# A helical minibinder against a Chloroflexota pyridoxamine 5'-phosphate oxidase domain protein

The binder covered a largely nonpolar surface formed by two target helices and the loop between them, bordered by charged side chains and neighbouring strands. The target was a pyridoxamine 5'-phosphate oxidase N-terminal domain-containing protein from a Chloroflexota bacterium, and the binder had 91 residues.

Target sequence: MTPEERESFLREHRLAVVGVERKHAPPQLSPVYYVMDGDDLLISTTATRAKAKVIRHDARVSVCVLGEQEPFPYLTVYGRGRIEVDGAVDVMMRIGEAMTGNPLPESMRPAIEERAKAEQRVVLRVTPESFFP

Starting binder: MNIKEIIFELVKIANSKDTDAEAVYLKARELDKLLKKYFQGVAATEEKKKKVEKLAEKALKKIEEGGTEENLNAVDAAFYLVLLAEEELKK

Folding the sequences together gives this model.
């Protein structure tokens, strides 16, 4: 897959499986939606989830981006994750559009802010280092 | 308890350290009942009712597909779809 094909694939898809490393157990895998910020993948999660806690001690992250139509192509991104508190609401707005297929109007922002505060929403930023294929 | 508060509780249960899958499922079923009542109780044109019904159906489908700690996405998607339905009713 060429660099240009990788970039297009990441922009065309929204669903992935995130893997984070655990010291005494198999990696934690979970399905997520992501959005792109430059070359980085942004994922909305909460500070209390296993993936957010693990990243603070082991930053290695795998993101397997899945094509949803035959022949079910995929792209695995290997990189490093960082937990960011700022921008969580903006990422939730973008992820919500990916999840629903509808732009989220700004009038929804106060409800999203309230939920983000209550849940301690954070951003998992994944900076790619390598890819497969 | 309003729809947003039930979704809030569903996300809290789904995010807990020792998530009980049955507890998530039961709360999701409670949300299903409240969504049906909420959208039945609103005065709207037939076009607006149809749009809101579609959003509610998508939210219910997401709840039915998810409902475990491992699927925060299903609960989030339902939350956003309920908010979109509420926005549609305001128009």
């Amino acid at each position: 897959m060429t660099p240009e094909e990788r970039e297009s694939f990441l922009r065309e898809h929204r669903l992935a499986v995130v893997g984070v490393e655990r010291k005494h157990a198999p990696p934690q895998l979970s399905p997520v939606y992501y959005v792109m910020d430059g070359d980085d993948l942004l994922i909305s999660t909460t500070a209390t989830r296993a993936k957010a806690k693990v990243i603070r001690h082991d930053a290695r992250v795998s993101v397997c981006v899945l094509g949803e139509q035959e022949p079910f192509p995929y792209l695995t991104v290997y990189g490093r994750g960082r937990i960011e508190v700022d921008g969580a609401v903006d990422v939730m707005m973008r992820i919500g559009e990916a999840m629903t297929g509808n732009p989220l109007p700004e009038s929804m922002r106060p409800a999203i802010e309230e939920r983000a505060k209550a849940e301690q929403r954070v951003v998992l930023r994944v900076t790619p280092e390598s890819f497969f294929p | 308890m309003n729809i947003k508060e039930i979704i809030f509780e569903l996300v809290k249960i789904a995010n807990s350290k020792d998530t009980d899958a049955e507890a998530v499922y039961l709360k999701a079923r409670e949300l299903d009942k409240l969504l049906k009542k909420y959208f039945q109780g609103v005065a709207a044109t037939e076009e607006k009712k149809k749009k809101v019904e579609k959003l509610a159906e998508k939210a219910l489908k997401k709840i039915e597909e998810g409902g475990t700690e491992e699927n925060l996405n299903a609960v989030d998607a339902a939350f956003y779809l309920v908010l979109l339905a509420e926005e549609e009713l305001k128009k």

All structures and effects described here were computed, and none was measured at the bench.

Binder helix 4 supplied most of the starting interface, laying Y80, L83 and L84 against the target between M92 and I112. Each variant was made from the parent sequence, meaning the best binder up to that point.

## Helix 4 and its approach loop

The first variant combined V to K at position 11, Y to E at position 80 and L to I at position 83, and predicted affinity decreased. In the parent, Y80 hydrogen-bonded to the backbone of target M92 and lay against G96, M99, L104 and I112. Binder V11 touched target R115, and L83 met target M108 and A111. The variant could not be placed reliably. A carboxylate in such nonpolar surroundings was a plausible cause, though it was not tested alone.

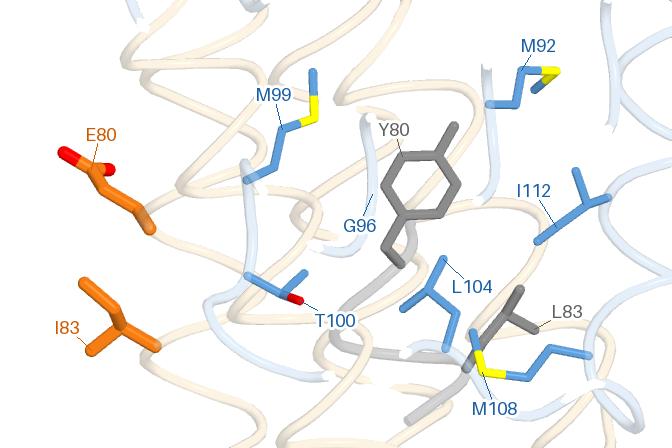
Y to E at position 80 and L to I at position 83, overlaid on the parent's pose near target M92, M99 and M108, with old side chains gray, new ones orange and target residues blue. Here and below, any dashes link polar atoms that lie close in one sampled model; the description keeps to bonds found in a majority of the models.

Mutating F to E at position 8, L to T at position 55 and L to S at position 72 was predicted to be deleterious. Of these, only L72 had consistently touched the target, at R49 and R121. No dependable binding mode emerged, perhaps because the polar replacements also disturbed the binder's own packing.

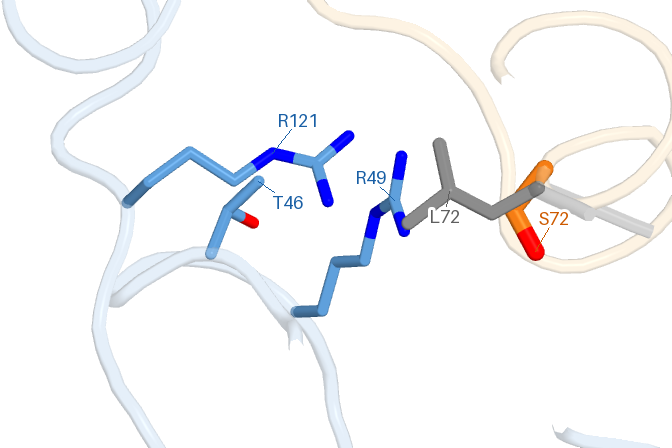
L to S at position 72, beside target T46, R49 and R121.

Predicted affinity also decreased with K to H at position 58, Y to M at position 80 and L to M at position 84. Binder K58 had only grazed target T100, whereas L84 had nestled among target T100, N102, L104 and M108. The new complex was uncertain despite both methionines being nonpolar, suggesting that shape or the tyrosine's hydrogen bond mattered too.

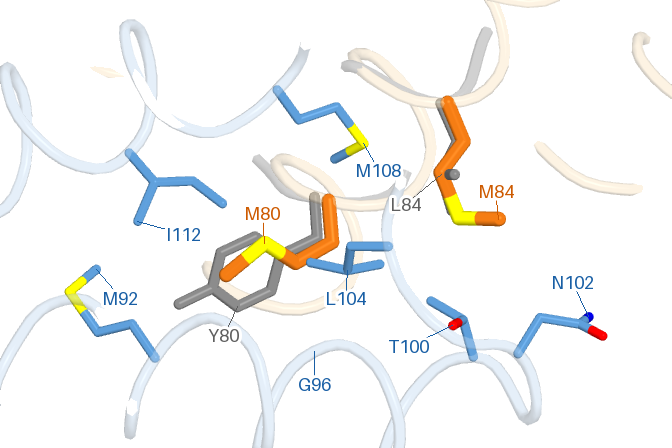
Y to M at position 80 and L to M at position 84, with target M92, L104 and M108.

Pairing Y to V at position 80 with L to H at position 84 decreased predicted affinity and left the binder's placement unresolved. Valine could not supply the hydrogen bond to target M92, and histidine probably suited target L104 and M108 less well than leucine.

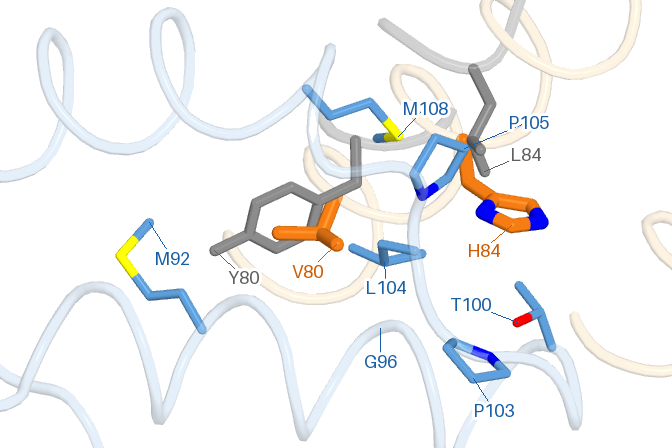
Y to V at position 80 and L to H at position 84, near target G96, L104 and M108.

Together, K to A at position 4, F to M at position 79 and E to K at position 87 were predicted to be deleterious. Binder K4 had no regular partner, but F79 had rested on target I112 and R115, and E87 had hydrogen-bonded to target S107 while touching M108. Without a trustworthy model of the variant, the cause stayed open.

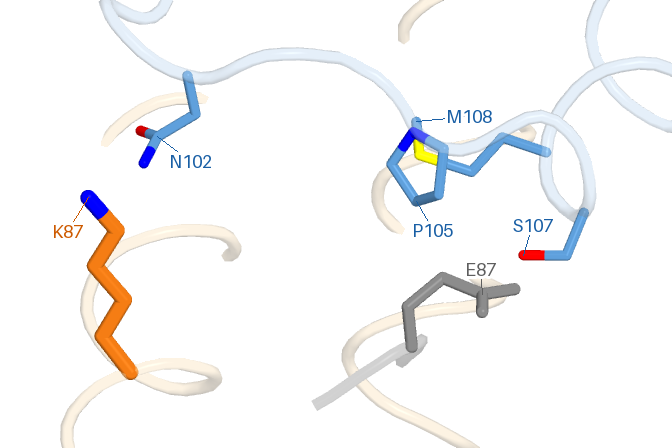
E to K at position 87, overlaid on the parent's pose beside target P105, S107 and M108.

With F to E at position 8 and E to H at position 70, predicted affinity increased. Position 8 had no persistent target contact before or after. In the binder loop, E70's hydrogen bond to target Q28 gave way to a glancing contact between H70 and target R49. These contacts did not explain the gain. Both mutations entered the parent sequence.

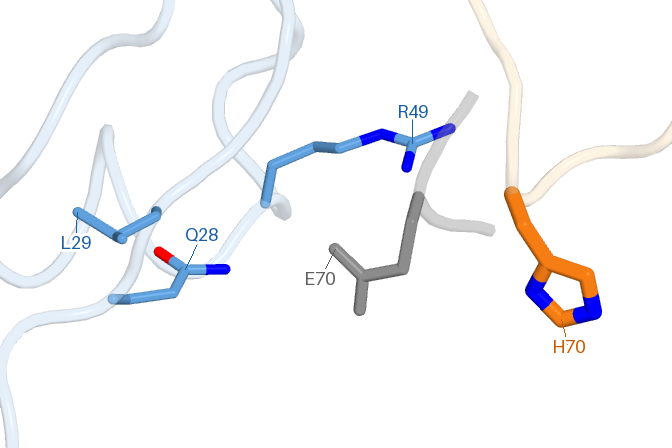
E to H at position 70, near target Q28, L29 and R49.

A variant carrying E to D at position 69, Y to V at position 80 and E to Y at position 87 was predicted to be strongly deleterious. Binder E69 had no stable partner in this parent, but Y80 bonded to target M92 and E87 to target S107. Replacing both may explain why no convincing complex formed in the model.

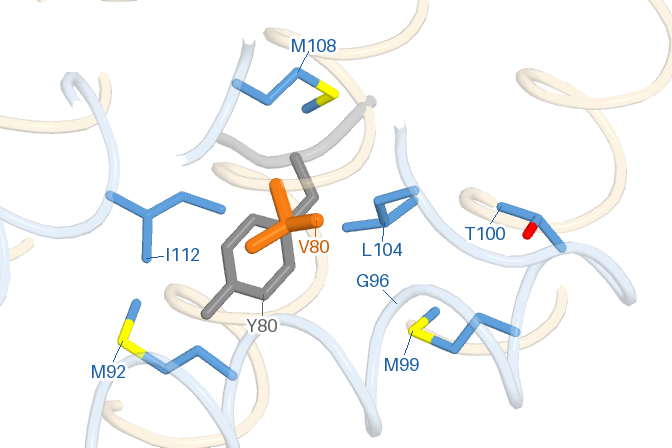
Y to V at position 80, among target M92, G96, M99 and I112.

## The flanks around target M99, R115 and R49

D to S at position 32 with A to E at position 77 was predicted to be beneficial, and both were kept. Position 32 stayed off the interface, while E77 lay against target M99 as alanine had. Elsewhere, binder E87 gained packing with target S107, but D76 and L72 lost target R121, N73 lost target M99, and E8 approached the like-charged target E114. This mixed picture offered no clear reason for the improvement.

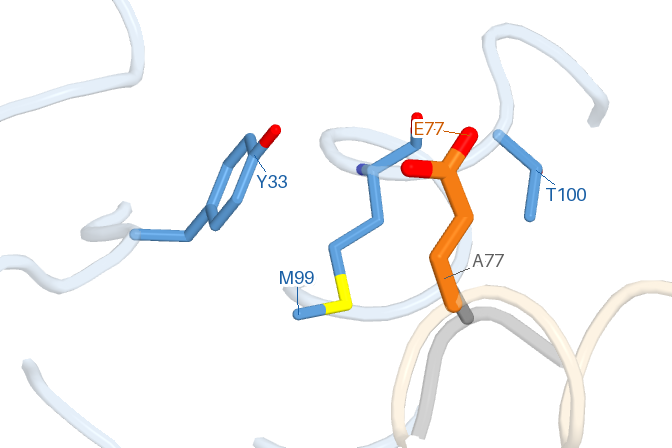
A to E at position 77, with target Y33, M99 and T100.

Predicted affinity increased with E to F at position 8 and A to L at positions 56 and 85. The restored phenylalanine removed a negative charge near target E114 and now packed against target A111, E114 and R115. That probably helped, although the leucines, neither in steady contact with the target, may have firmed up the binder's fold. All three were carried forward.

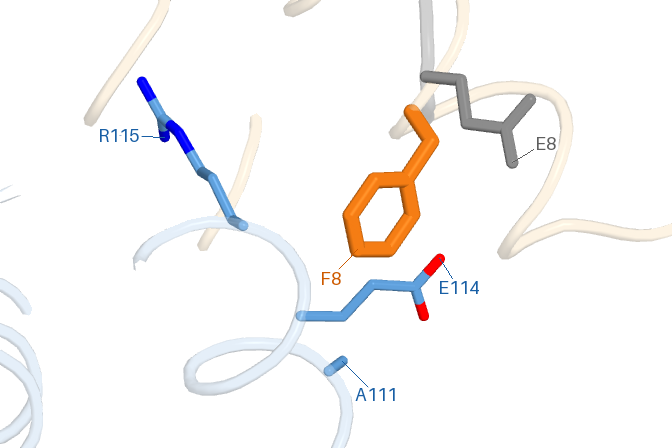
E to F at position 8, beside target A111, E114 and R115.

Combining I to L at position 13, Y to K at position 38 and L to V at position 72 increased predicted affinity, making this the parent sequence. Positions 13 and 38 did not engage the target, and valine merely brushed target R49, as leucine had, so the contacts left the gain unexplained.

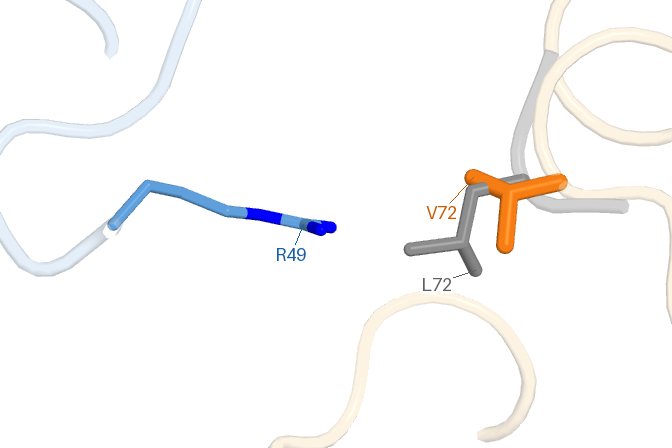
L to V at position 72, next to target R49.

L to A at position 56, H to N at position 70 and E to A at position 77 together decreased predicted affinity. Binder A77 still met target M99, and the other two positions had no lasting contacts either way. However, binder K58 lost a hydrogen bond that the parent made to the backbone of target T100, possibly because shrinking nearby L56 shifted helix 3.

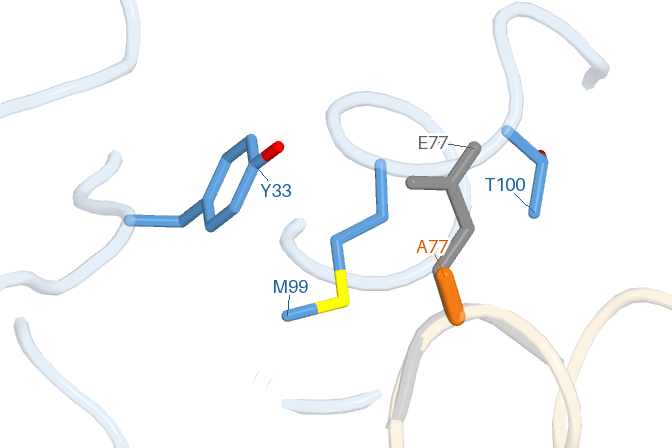
E to A at position 77, with target Y33, M99 and T100.

Predicted affinity decreased sharply with V to N at position 11, F to L at position 79 and L to H at position 81. Position 11 swapped target R115 for E119, while L79 and H81 retained target R115 and T100, respectively. Binder Y80 gained a hydrogen bond to target R115, but F8 lost its packing on that target helix, suggesting a loosened flank.

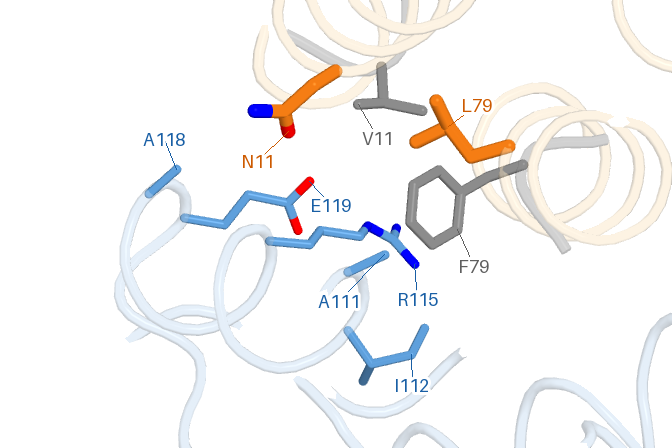
F to L at position 79 and V to N at position 11, near target I112, R115 and E119.

## Across the two target helices

The combination of E to M at position 77, Y to H at position 80 and L to F at position 83 was predicted to be highly deleterious, and its docking was uncertain. Binder E77 had touched target M99. Histidine may have been too short to reproduce Y80's bond to target M92, and phenylalanine too bulky for L83's place against target M108 and A111.

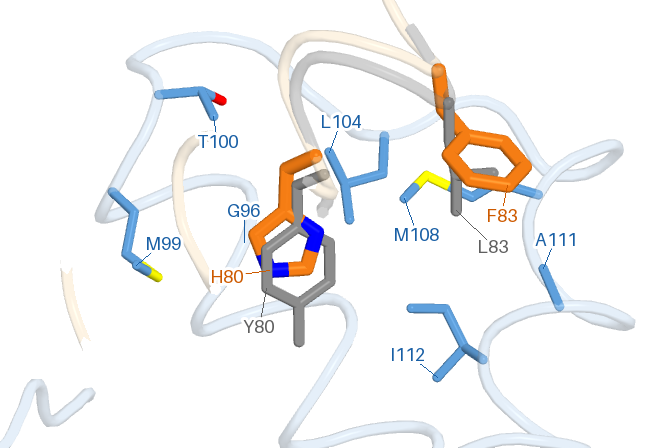
Y to H at position 80 and L to F at position 83, among target M99, M108, A111 and I112.

A large decrease in predicted affinity followed F to V at position 8, K to Y at position 58 and E to L at position 77. Valine kept only target R115 of the ring's partners, Y58 lacked the bond to target T100, and binder K4 lost its salt bridge to target E114. Added contact between L77 and target T100 apparently could not compensate.

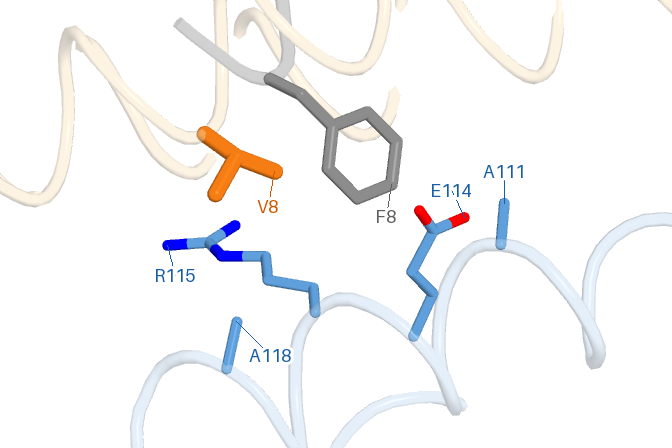
F to V at position 8, beside target A111, E114 and R115.

L to K at position 55 plus E to K at position 87 greatly decreased predicted affinity. Position 55 lost a faint contact with target N102, and K87 lost target P105 while keeping S107 and M108. Such modest changes hardly explained the drop, and lysine at 55 may have unsettled the binder itself.

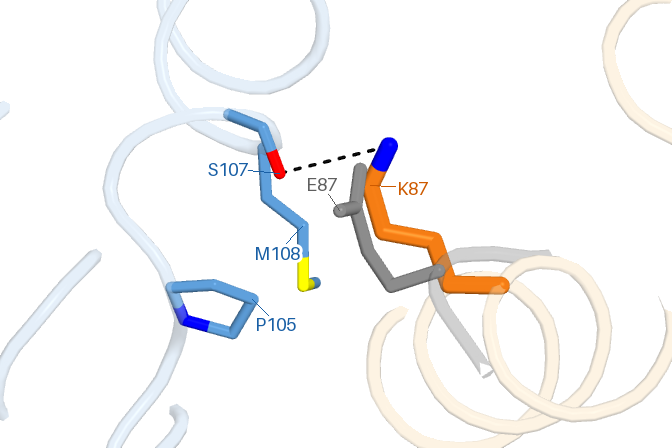
E to K at position 87, with target P105, S107 and M108.

V to D at position 11 with E to L at position 77 was predicted to be strongly deleterious. Binder D11 formed a salt bridge with target R115 but sat near the negative E119. Binder L77, D76 and L83 gained target T100, R121 and I112, respectively. Meanwhile, K4 lost target E114 and F8 lost target A111 and R115, so disruption along helix 1 seemingly outweighed the additions.

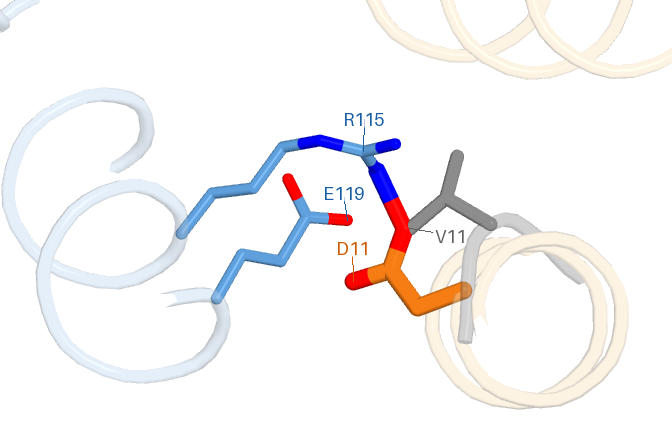
V to D at position 11, near target R115 and E119.

## The interface as a whole

The best design was the variant that introduced L13, K38 and V72. It also carried S32, L56, H70, E77 and L85, with F8 restored, and its predicted affinity was far above that of the starting binder.

Final binder: MNIKEIIFELVKLANSKDTDAEAVYLKARELSKLLKKKFQGVAATEEKKKKVEKLLEKALKKIEEGGTEHNVNAVDEAFYLVLLLEEELKK

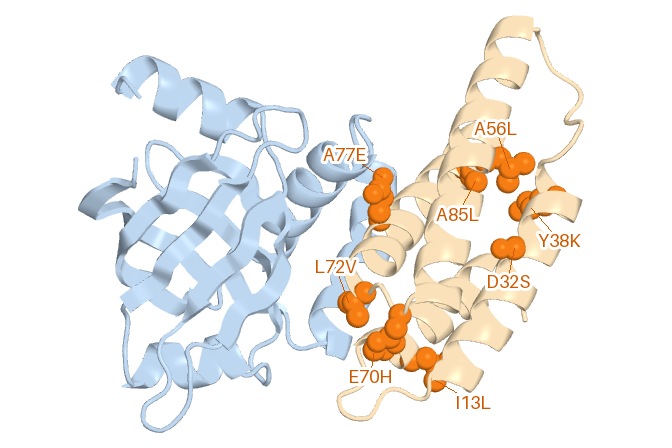
The final complex, with the target pale blue, the binder pale orange and side chains that differ from the start as orange spheres.

The predictions favored a binder helix presenting tyrosine at 80, to fill the nonpolar patch and reach the backbone of target M92, surrounded by leucines at 81, 83 and 84. At either end, binder N73 bonded to the backbone of target P31 and E87 to target S107. Around target R115, they favored aromatic rings at 8 and 79, a small nonpolar residue at 11 and aspartate at 76. Binder lysines at 4 and 58 reached target E114 and T100.

Variants that replaced Y80, put polar residues at 11 or 55, or placed lysine at 87 all had lower predicted affinity. Because mutations always came in groups, these are patterns to avoid, and the cost of each one alone remained unknown.